The starting design is a 123-residue nanobody modelled against holo-[acyl-carrier-protein] synthase from Actinomycetota. All structures here are predictions, and every binding outcome is computed from them rather than measured.

Target sequence: MSAIGLDLLEIDRLERALERRPRLAQRLFTDAERAYAASKARPAQHLAARFCAKEAVAKALRLQAWSWQDIEVVGGPDGARVVLRGGLAGLGADVDVSLTHSRGMAGAVALVR

Starting nanobody: EVQLVESGGGLVQPGGSLRLSCAASGFKISSYAMSWVRQAPGKGLEWIGVIIKPGGKDYNPSLKSLVTISRDNSKNTLYLQMNSLRAEDTATYYCARDDSPLGLDGIDGLDIWGQGTTVTVSS

Computed backbone of the complex, before any changes:
């Protein structure tokens, strides 16, 4: 049974939250996700897209509660994929994602196969 | 009327466990980020953590190993499970609703608060 999740986010809102709470990025994103974003000219839009991807995955899987570290976006512009970790690893779900950002907005879609 | 009512506090021995409940009325907890905050006697407010929609969680790193936040949308109830309690965890515990856009503003985003339930950890 296929299921779809979608999320959109104003990049500024995430950026302001991260500025107000200096350790928040470490809580929301894995080391690899932060390293990927830091390698880009505008890190905030890449973090925002990953935030959206985690939210989209959670919606597609109908999760009521989940840890941000348990949904990891891996890879870059030639293809992003999702790895489910920790408490989510046992789900056995196959989830595809597509991420985007344009100026002030980021978004992601997730499809459960 | 919008209300949050905490319960489940009390006296517990060091190393013990306790589960706090927060019953919401007048709104759906599934539609908001929901947080737990505590205040030890004579201290300021300490944010414990948040569960945001659709259900992502974030915790104060210093408390992460001690606590688990969950909710039951069908009962409109938020929970805080606390384990391995220590004397320094003695505090009044509050649940609160977050009306900020992301639910990630910590205490600054909290608009509706419960009365609190007191937890005392003492041998």
């Amino acid at each position: 049974m296929s299921a779809i999740g979608l999320d959109l986010l104003e990049i500024d809102r995430l950026e302001r939250a991260l500025e107000r709470r200096p350790r928040l990025a470490q809580r929301l994103f894995t080391d690899a996700e932060r390293a990927y974003a830091a390698s880009k000219a505008r890190p905030a839009q890449h973090l925002a897209a990953r935030f959206c991807a985690k939210e989209a995955v959670a919606k597609a899987l109908r999760l009521q509660a989940w840890s941000w570290q348990d949904i990891e976006v891996v890879g870059g512009p030639d293809g992003a994929r999702v790895v489910l970790r920790g408490g989510l690893a046992g789900l056995g779900a196959d989830v595809d994602v597509s991420l985007t950002h344009s100026r002030g907005m980021a978004g992601a879609v997730a499809l459960v196969r | 009327e919008v209300q949050l009512v905490e319960s489940g506090g009390g006296l517990v021995q060091p190393g013990g466990s306790l589960r706090l409940s927060c019953a919401a009325s007048g709104f759906k907890i599934s539609s908001y980020a929901m947080s737990w905050v505590r205040q030890a006697p004579g201290k300021g407010l300490e944010w414990i953590g948040v569960i945001i929609k659709p259900g992502g969680k974030d915790y104060n790193p210093s408390l992460k190993s001690l606590v688990t936040i969950s909710r039951d949308n069908s009962k409109n109830t938020l929970y805080l499970q606390m384990n391995s309690l220590r004397a320094e965890d003695t505090a009044t515990y509050y649940c609160a609703r977050d009306d900020s856009p992301l639910g990630l503003d910590g205490i600054d985003g909290l608009d509706i608060w419960g009365q609190g339930t007191t937890v005392t950890v003492s041998s």

Residues are numbered sequentially along each chain, without an antibody scheme, and every mutation is in the binder.

The nanobody holds on mainly with two loops. In CDR2, Gly55 and Lys57 hydrogen bond backbone to backbone with target Trp66, Ile52 rests against target Trp68, Pro54 meets target Glu55 and Lys59, and Asp58 forms salt bridges with target Arg21 and Arg27. In CDR3, Pro101 and Leu102 lie against the helix carrying target Arg13, while Leu104 reaches target Leu24 and Phe51. Framework residues Trp47 and Pro61 touch target Arg21 and Arg27, respectively. This design is the first lead.

## Step 1: Lys53Arg and Asp108Gln

Lys53 in CDR2 only grazes target Glu55, and Asp108 in CDR3 has no lasting contact. Together, Lys53Arg and Asp108Gln render the binder less potent in predicted binding, so the lead stays.

The variant cannot be placed reliably on the target. The sparse original contacts do not explain why, and neither mutation can be singled out.

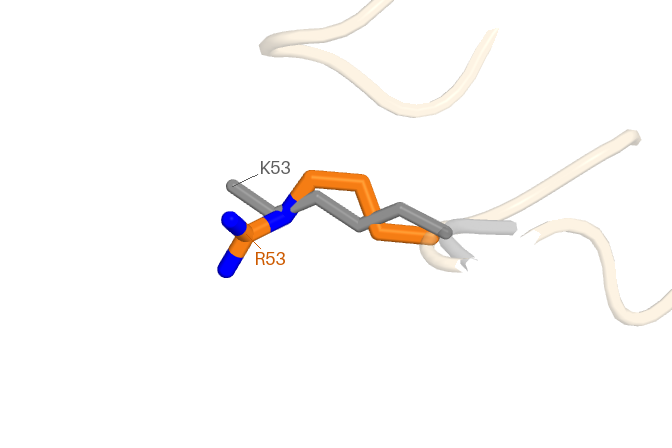
Lys53Arg is shown with the old side chain gray and the new one orange; target residues, blue in these close-ups, are too distant to appear here. In every panel, a dashed line is a polar contact in that particular model; the description keeps to bonds found in a majority of the models.

## Step 2: Lys57Leu

Lys57 in CDR2 lies against target Ala65 and makes backbone hydrogen bonds with target Trp66 and Trp68. The Lys57Leu variant is set against the current lead, and its predicted binding is far superior. It becomes the lead.

Leucine keeps the Ala65 contact and the backbone pairing with Trp66, and now also nestles against that tryptophan. The bond to target Trp68 drops out, while binder Pro54 gains a backbone hydrogen bond to target Trp66. A compact hydrocarbon probably suits this nonpolar stretch of loop better than a flexible, charged side chain.

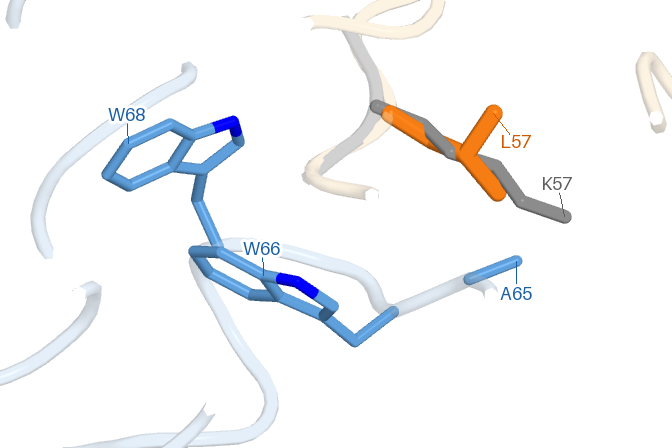
Lys57Leu is shown beside target Ala65, Trp66 and Trp68.

## Step 3: Leu104Tyr and Asp105Gln

In CDR3, Leu104 sits against target Leu24 and Phe51, and Asp105 forms a salt bridge with target Arg20. The predicted binding outcome for Leu104Tyr with Asp105Gln, compared with the current lead, is a large loss. Both are dropped.

No dependable model of the complex emerges. Tyrosine may be too bulky for the hydrophobic patch, and neutral glutamine cannot keep a salt bridge; either or both could be responsible.

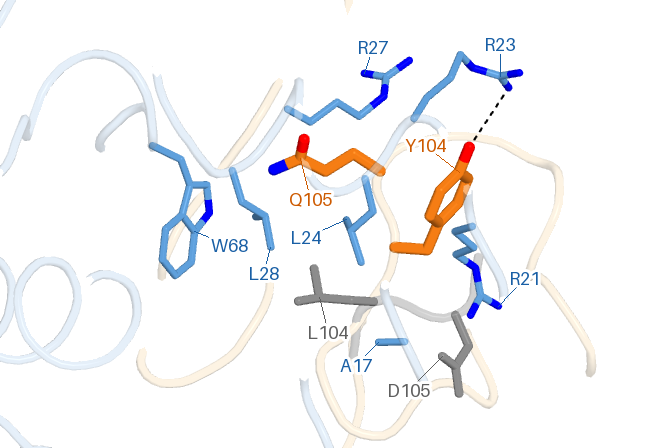
Leu104Tyr and Asp105Gln appear among target residues including Arg21, Leu24 and Leu28.

## Step 4: Leu104Ala

Leu104Ala alone shortens the side chain that meets target Leu24 and Phe51. The variant is expected to be a far poorer binder than the current lead and is set aside.

Its position on the target is uncertain. Alanine probably cannot reach the nonpolar surface that leucine covers, which suggests that this side chain anchors CDR3.

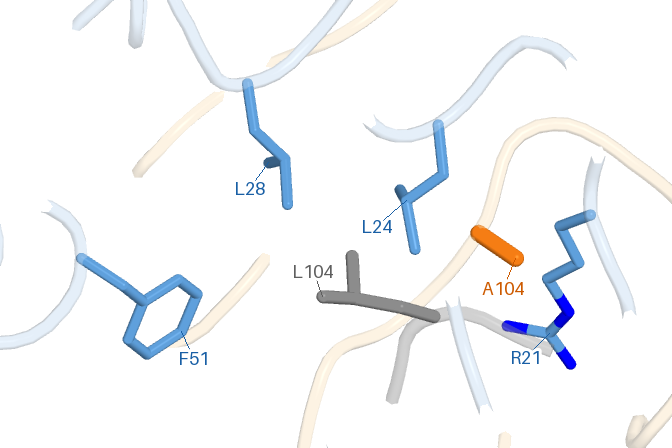
Leu104Ala is shown with target Arg21, Leu24, Leu28 and Phe51.

## Step 5: Ile52Phe and Gly55Asn

In CDR2, Ile52 touches target Trp68, and Gly55 pairs with the backbone of target Trp66. Ile52Phe and Gly55Asn together are predicted to render the binder more potent, and both are carried forward.

Phe52 reaches target Leu28 as well as Trp68. Asn55 preserves the pairing, adds a hydrogen bond to the backbone of target Leu63 and leans on target Gln64. Elsewhere, binder Ser100 bonds to target Arg13 and binder Leu104 gains target Leu14 and Ala17, while binder Leu57, Pro101 and Leu102 give up some packing. The larger ring and the new amide could each help, but their effects are not separated.

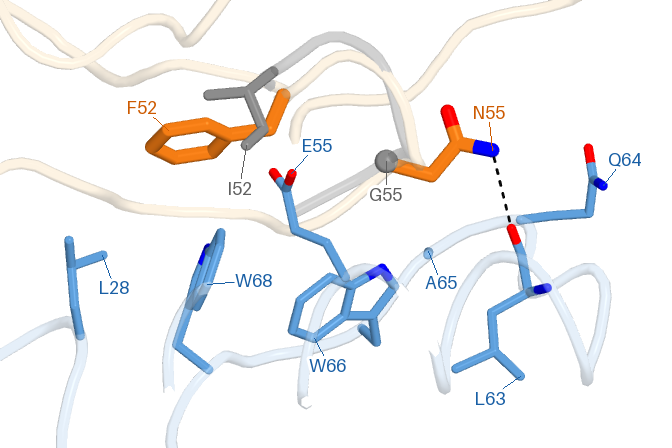
Ile52Phe and Gly55Asn appear with target residues including Leu28, Leu63, Gln64 and Trp68.

## Step 6: Asn55Gly and Asp108Glu

Asn55 engages target Leu63, Gln64 and Trp66, whereas Asp108 has no regular partner. When the variant with Asn55Gly and Asp108Glu is set against the current lead, its computed binding is inferior, and the lead stands.

Glycine retains only the backbone pairing with target Trp66, and Glu108 just brushes target Arg20. Losing the asparagine contacts is a plausible cost in this design, though the longer acid at 108 may contribute.

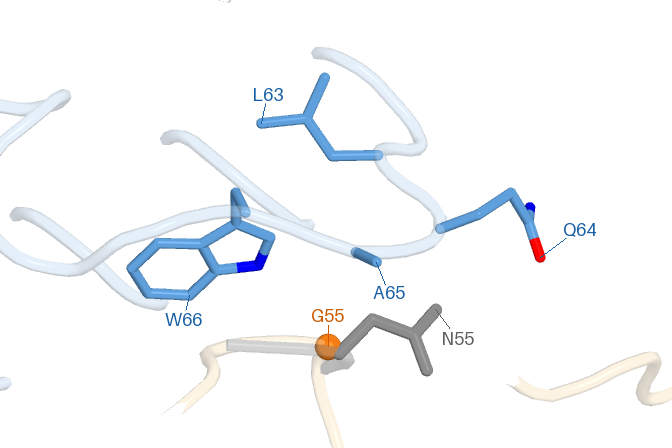
Asn55Gly is shown against the target loop from Leu63 to Trp66.

## Step 7: Asn55Gly and Leu104Ile

Asn55Gly again removes the side chain at target Leu63 and Gln64, while Leu104Ile reshapes one that touches target Arg13, Leu14, Ala17 and Phe51. Relative to the current lead, the modelled binding outcome is a loss, so neither is kept.

Gly55 holds only target Trp66. Ile104 keeps most of leucine's contacts, including the backbone bond to target Arg21, but leaves target Arg13. Binder Ser100 also loses its bond to that arginine, although binder Pro101 and Leu102 gain some packing. The mutation shared with step 6 casts suspicion on glycine without isolating it.

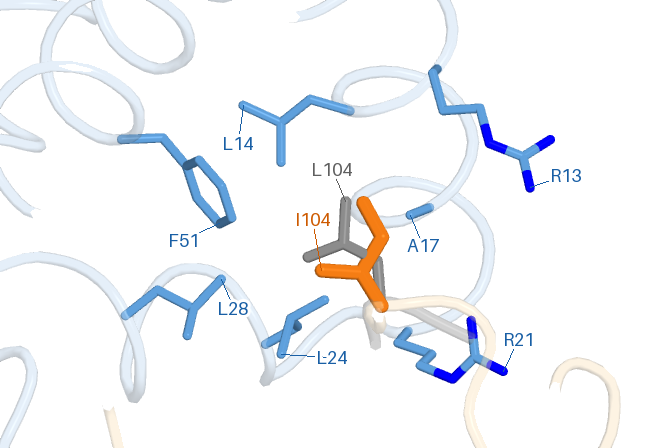
Leu104Ile appears among target residues including Arg13, Leu14, Ala17 and Phe51.

## Step 8: Gly103Gln

Gly103 in CDR3 makes only glancing contact with target Arg21. With Gly103Gln, the nanobody is predicted to bind far more poorly than the current lead, which is retained.

The prediction settles on no clear binding mode, and so faint a contact does not account for that. Glycine allows backbone angles that other residues disfavor, and the loop may need them to position its flanking leucines.

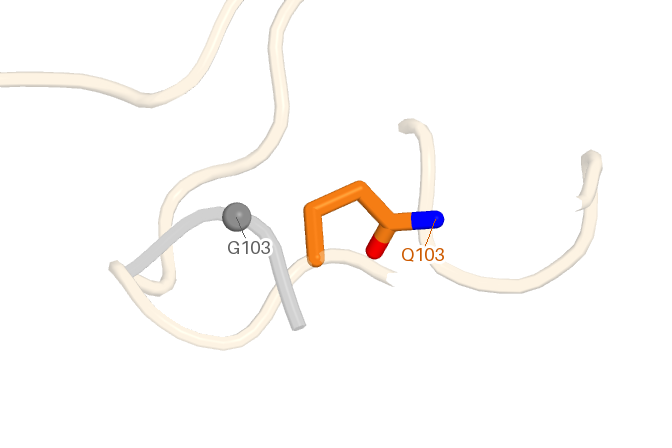
Gly103Gln is shown with no target residue near enough to draw.

## Step 9: Asn55Ser

Asn55Ser puts a smaller polar group where asparagine meets target Leu63, Gln64 and Trp66. The mutation renders the binder less potent in the prediction and is not adopted.

Serine keeps those contacts and even adds a hydrogen bond to target Trp66. However, neighboring binder Pro54 loses its contact with target Glu55 and its backbone bond to target Trp66. The disturbance next door may outweigh the local gain.

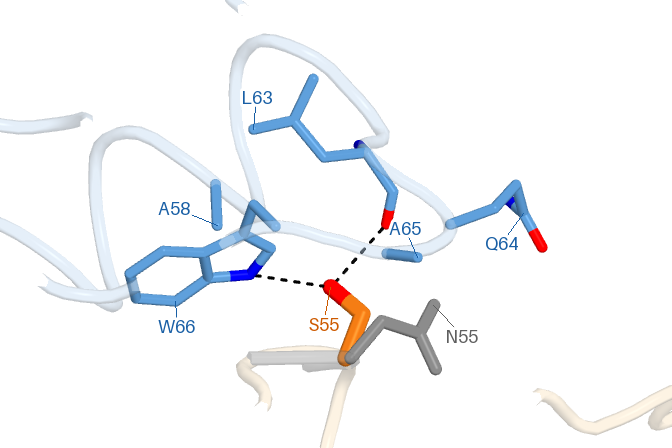
Asn55Ser is shown with target Ala58 and the loop from Leu63 to Trp66.

## Step 10: Leu57Trp and Asp58Glu

Leu57 rests on target Ala65 and pairs with the backbone of target Trp66; Asp58 forms a salt bridge with target Arg27. Set against the current lead, the variant with Leu57Trp and Asp58Glu shows far inferior predicted binding and is discarded.

Its contacts cannot be read with confidence. Tryptophan may crowd the target loop, while glutamate keeps the charge but may hold it at an unsuitable distance.

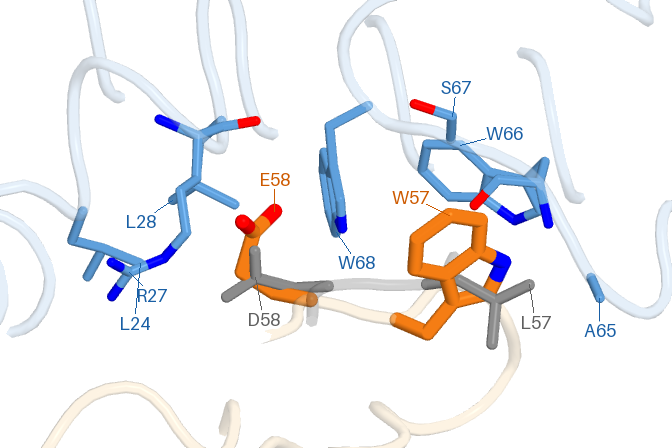
Leu57Trp and Asp58Glu appear with target residues including Arg27, Ala65, Trp66 and Trp68.

## Step 11: Asn55Leu and Asp108Trp

Asn55 hydrogen bonds to the backbone of target Leu63, and Asp108 still lacks a stable contact. For Asn55Leu with Asp108Trp, the computed binding outcome against the current lead is a large loss, leaving the lead unchanged.

No trustworthy placement results. Leucine's side chain cannot supply that hydrogen bond, and a bulky tryptophan might alter the shape of CDR3, but the cause remains open.

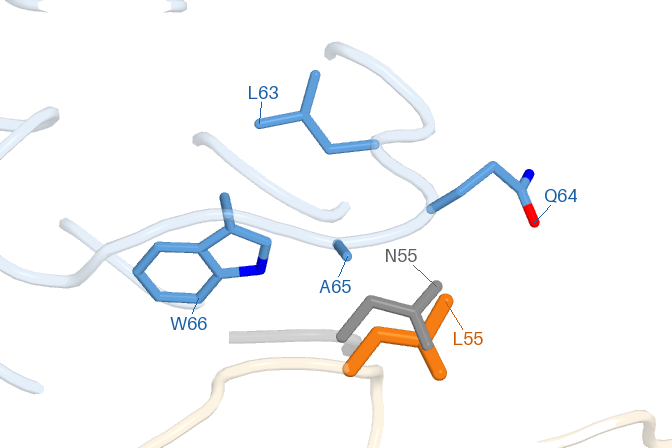
Asn55Leu is shown beside target Leu63, Gln64, Ala65 and Trp66.

## Step 12: Phe52Asn and Gly56Trp

Phe52 lies against target Leu28 and Trp68, and Gly56 skims target Trp66 and Trp68. Phe52Asn and Gly56Trp give what is expected to be a far poorer binder than the current lead, and both are dropped.

The bound arrangement is unresolved. Asparagine takes a nonpolar ring away from a hydrophobic patch, and tryptophan may not fit where the two backbones run close together. Either could be costly.

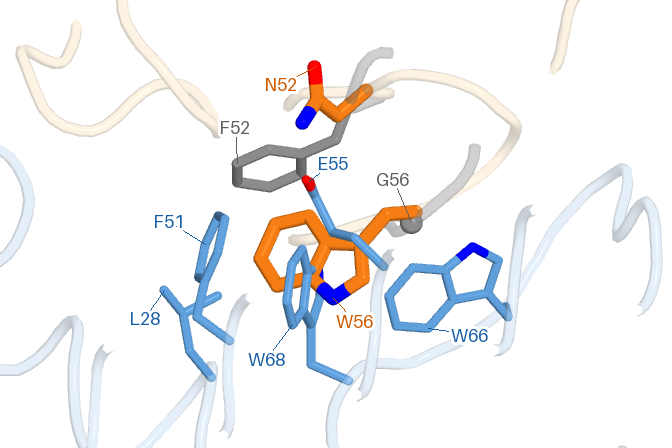
Phe52Asn and Gly56Trp are laid onto the earlier design's pose, near target Leu28, Phe51, Glu55, Trp66 and Trp68.

## Step 13: Pro54Val

Pro54 in CDR2 touches target Glu55 and Lys59, and its backbone bonds to target Trp66. Pro54Val is predicted to render the binder more potent, and it joins the lead.

Valine keeps the Trp66 bond and the Lys59 contact, exchanging target Glu55 for Ala58. In CDR3, packing is redistributed, and Ser100 and Asp105 lose their polar links to target Arg13. Valine may fit the target helix better by staying small and nonpolar while freeing the backbone from proline's ring, although the mixed contact changes do not settle this.

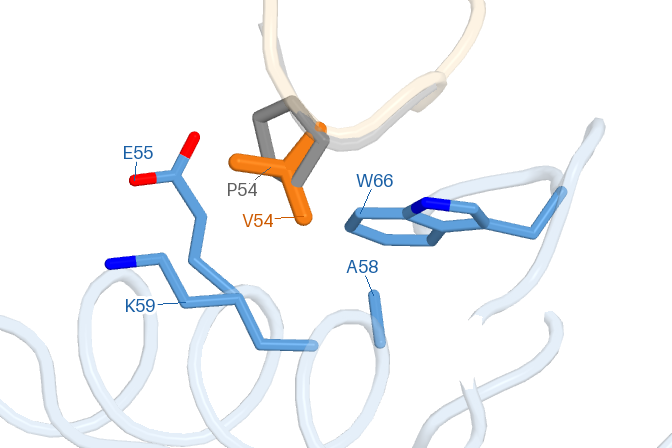
Pro54Val is shown with target Glu55, Ala58, Lys59 and Trp66.

## Step 14: Lys53Ala and Asn55Gly

Lys53 has no persistent contact, while Asn55 engages target Leu63, Gln64 and Trp66. The variant with Lys53Ala and Asn55Gly is set against the current lead, and its modelled binding is superior. Both are carried forward.

Ala53 also has no regular partner, and Gly55 keeps just the backbone pairing. Around them, binder Ile51 gains target Ala65, binder Phe52 gains target Phe51, and binder Val54 shifts from target Ala58 to Glu55, while CDR3 sheds some packing. Removing the lysine may let CDR2 settle differently, or reduce positive charge near an arginine-rich surface. Asn55Gly accompanies predicted losses in steps 6 and 7, but both its partner mutation and position 54 differ here, so alanine cannot take sole credit.

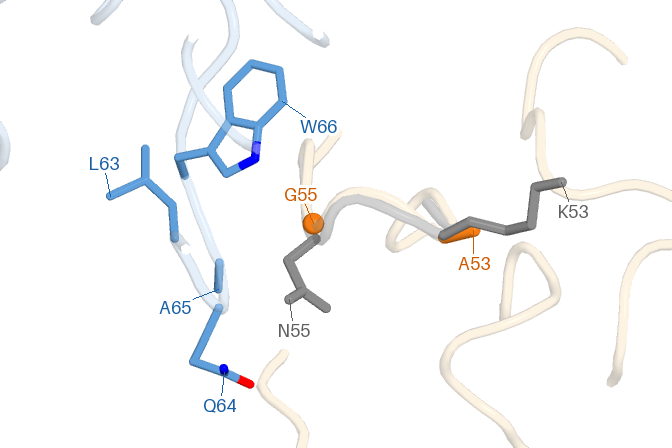
Lys53Ala and Asn55Gly appear with the target loop from Leu63 to Trp66.

## Step 15: Phe52Leu and Leu57Asp

Phe52 now sits against target Phe51 and Trp68, and Leu57 against target Ala65 and Trp66. The predicted binding outcome for Phe52Leu with Leu57Asp is a large loss relative to the current lead, which stays.

Leu52 reaches only target Trp68. Asp57 keeps its backbone hydrogen bonds but loses the nonpolar contacts, and binder Pro61 and Leu104 lose packing too. Backbone pairing seems insufficient without hydrophobic side chains around it, though each mutation's share is unknown.

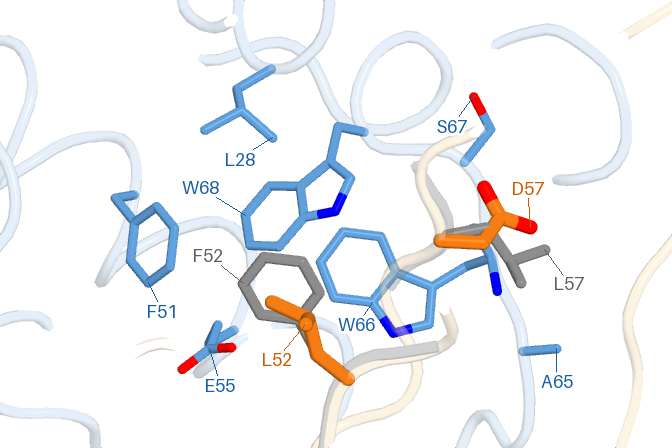
Phe52Leu and Leu57Asp appear with target residues including Phe51, Ala65, Trp66 and Trp68.

## Step 16: Asp58Asn

Asp58 lies against target Arg27 and forms a salt bridge with it. With Asp58Asn, the nanobody is expected to be a far poorer binder than the current lead, so aspartate is kept.

The variant has no well-defined position on the target. Asparagine is nearly the same size but neutral, which points to the negative charge as the important feature.

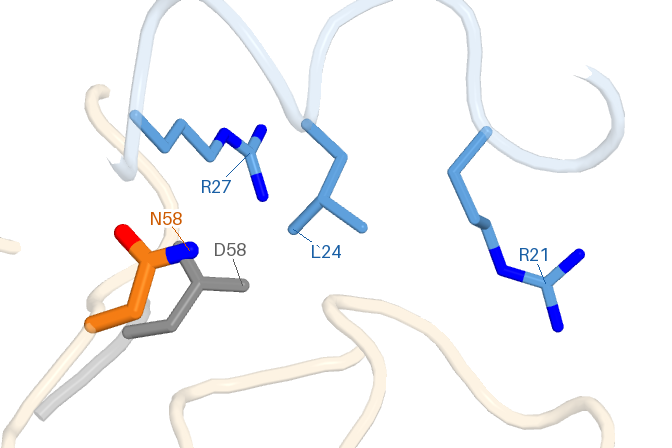
Asp58Asn is shown with target Arg21, Leu24 and Arg27.

## What the target favors

The best design in the series is the lead from step 14, predicted to bind far better than the start. It carries Ile52Phe, Lys53Ala, Pro54Val and Lys57Leu, with position 55 back at glycine.

Final nanobody: EVQLVESGGGLVQPGGSLRLSCAASGFKISSYAMSWVRQAPGKGLEWIGVIFAVGGLDYNPSLKSLVTISRDNSKNTLYLQMNSLRAEDTATYYCARDDSPLGLDGIDGLDIWGQGTTVTVSS

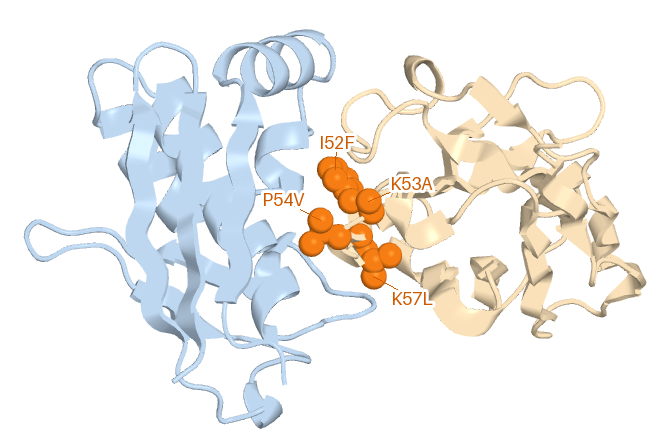
The whole final complex has the target in pale blue and the binder in pale orange, with side chains that differ from the start as orange spheres.

The predictions favor a CDR2 whose backbone pairs with target Trp66 through positions 55 and 57, surrounded by nonpolar side chains. Leucine at 57, against target Ala65 and Trp66, and valine at 54, against the helix carrying target Lys59, are each supported by a single mutation. Phenylalanine at 52, beside target Phe51 and Trp68, and alanine at 53 are supported only in combinations. Position 55 appears to depend on context: asparagine outranks serine, yet the best design has glycine.

They also favor aspartate at 58, opposite target Arg27, and a CDR3 that keeps glycine at 103 and leucine at 104, the latter ending up against target Arg13, Leu14 and Ala17. In the final model, binder Leu102 covers target Phe51, and binder Asp105 forms salt bridges with target Arg13 and Arg20, though neither is tested alone.

The clearest changes to avoid are neutralizing Asp58, cutting Leu104 down to alanine and replacing Gly103 with glutamine. Paired mutations also argue, less directly, against a smaller or polar residue at 52, an acid at 57, and bulky aromatics at 56, 57, 104 or 108.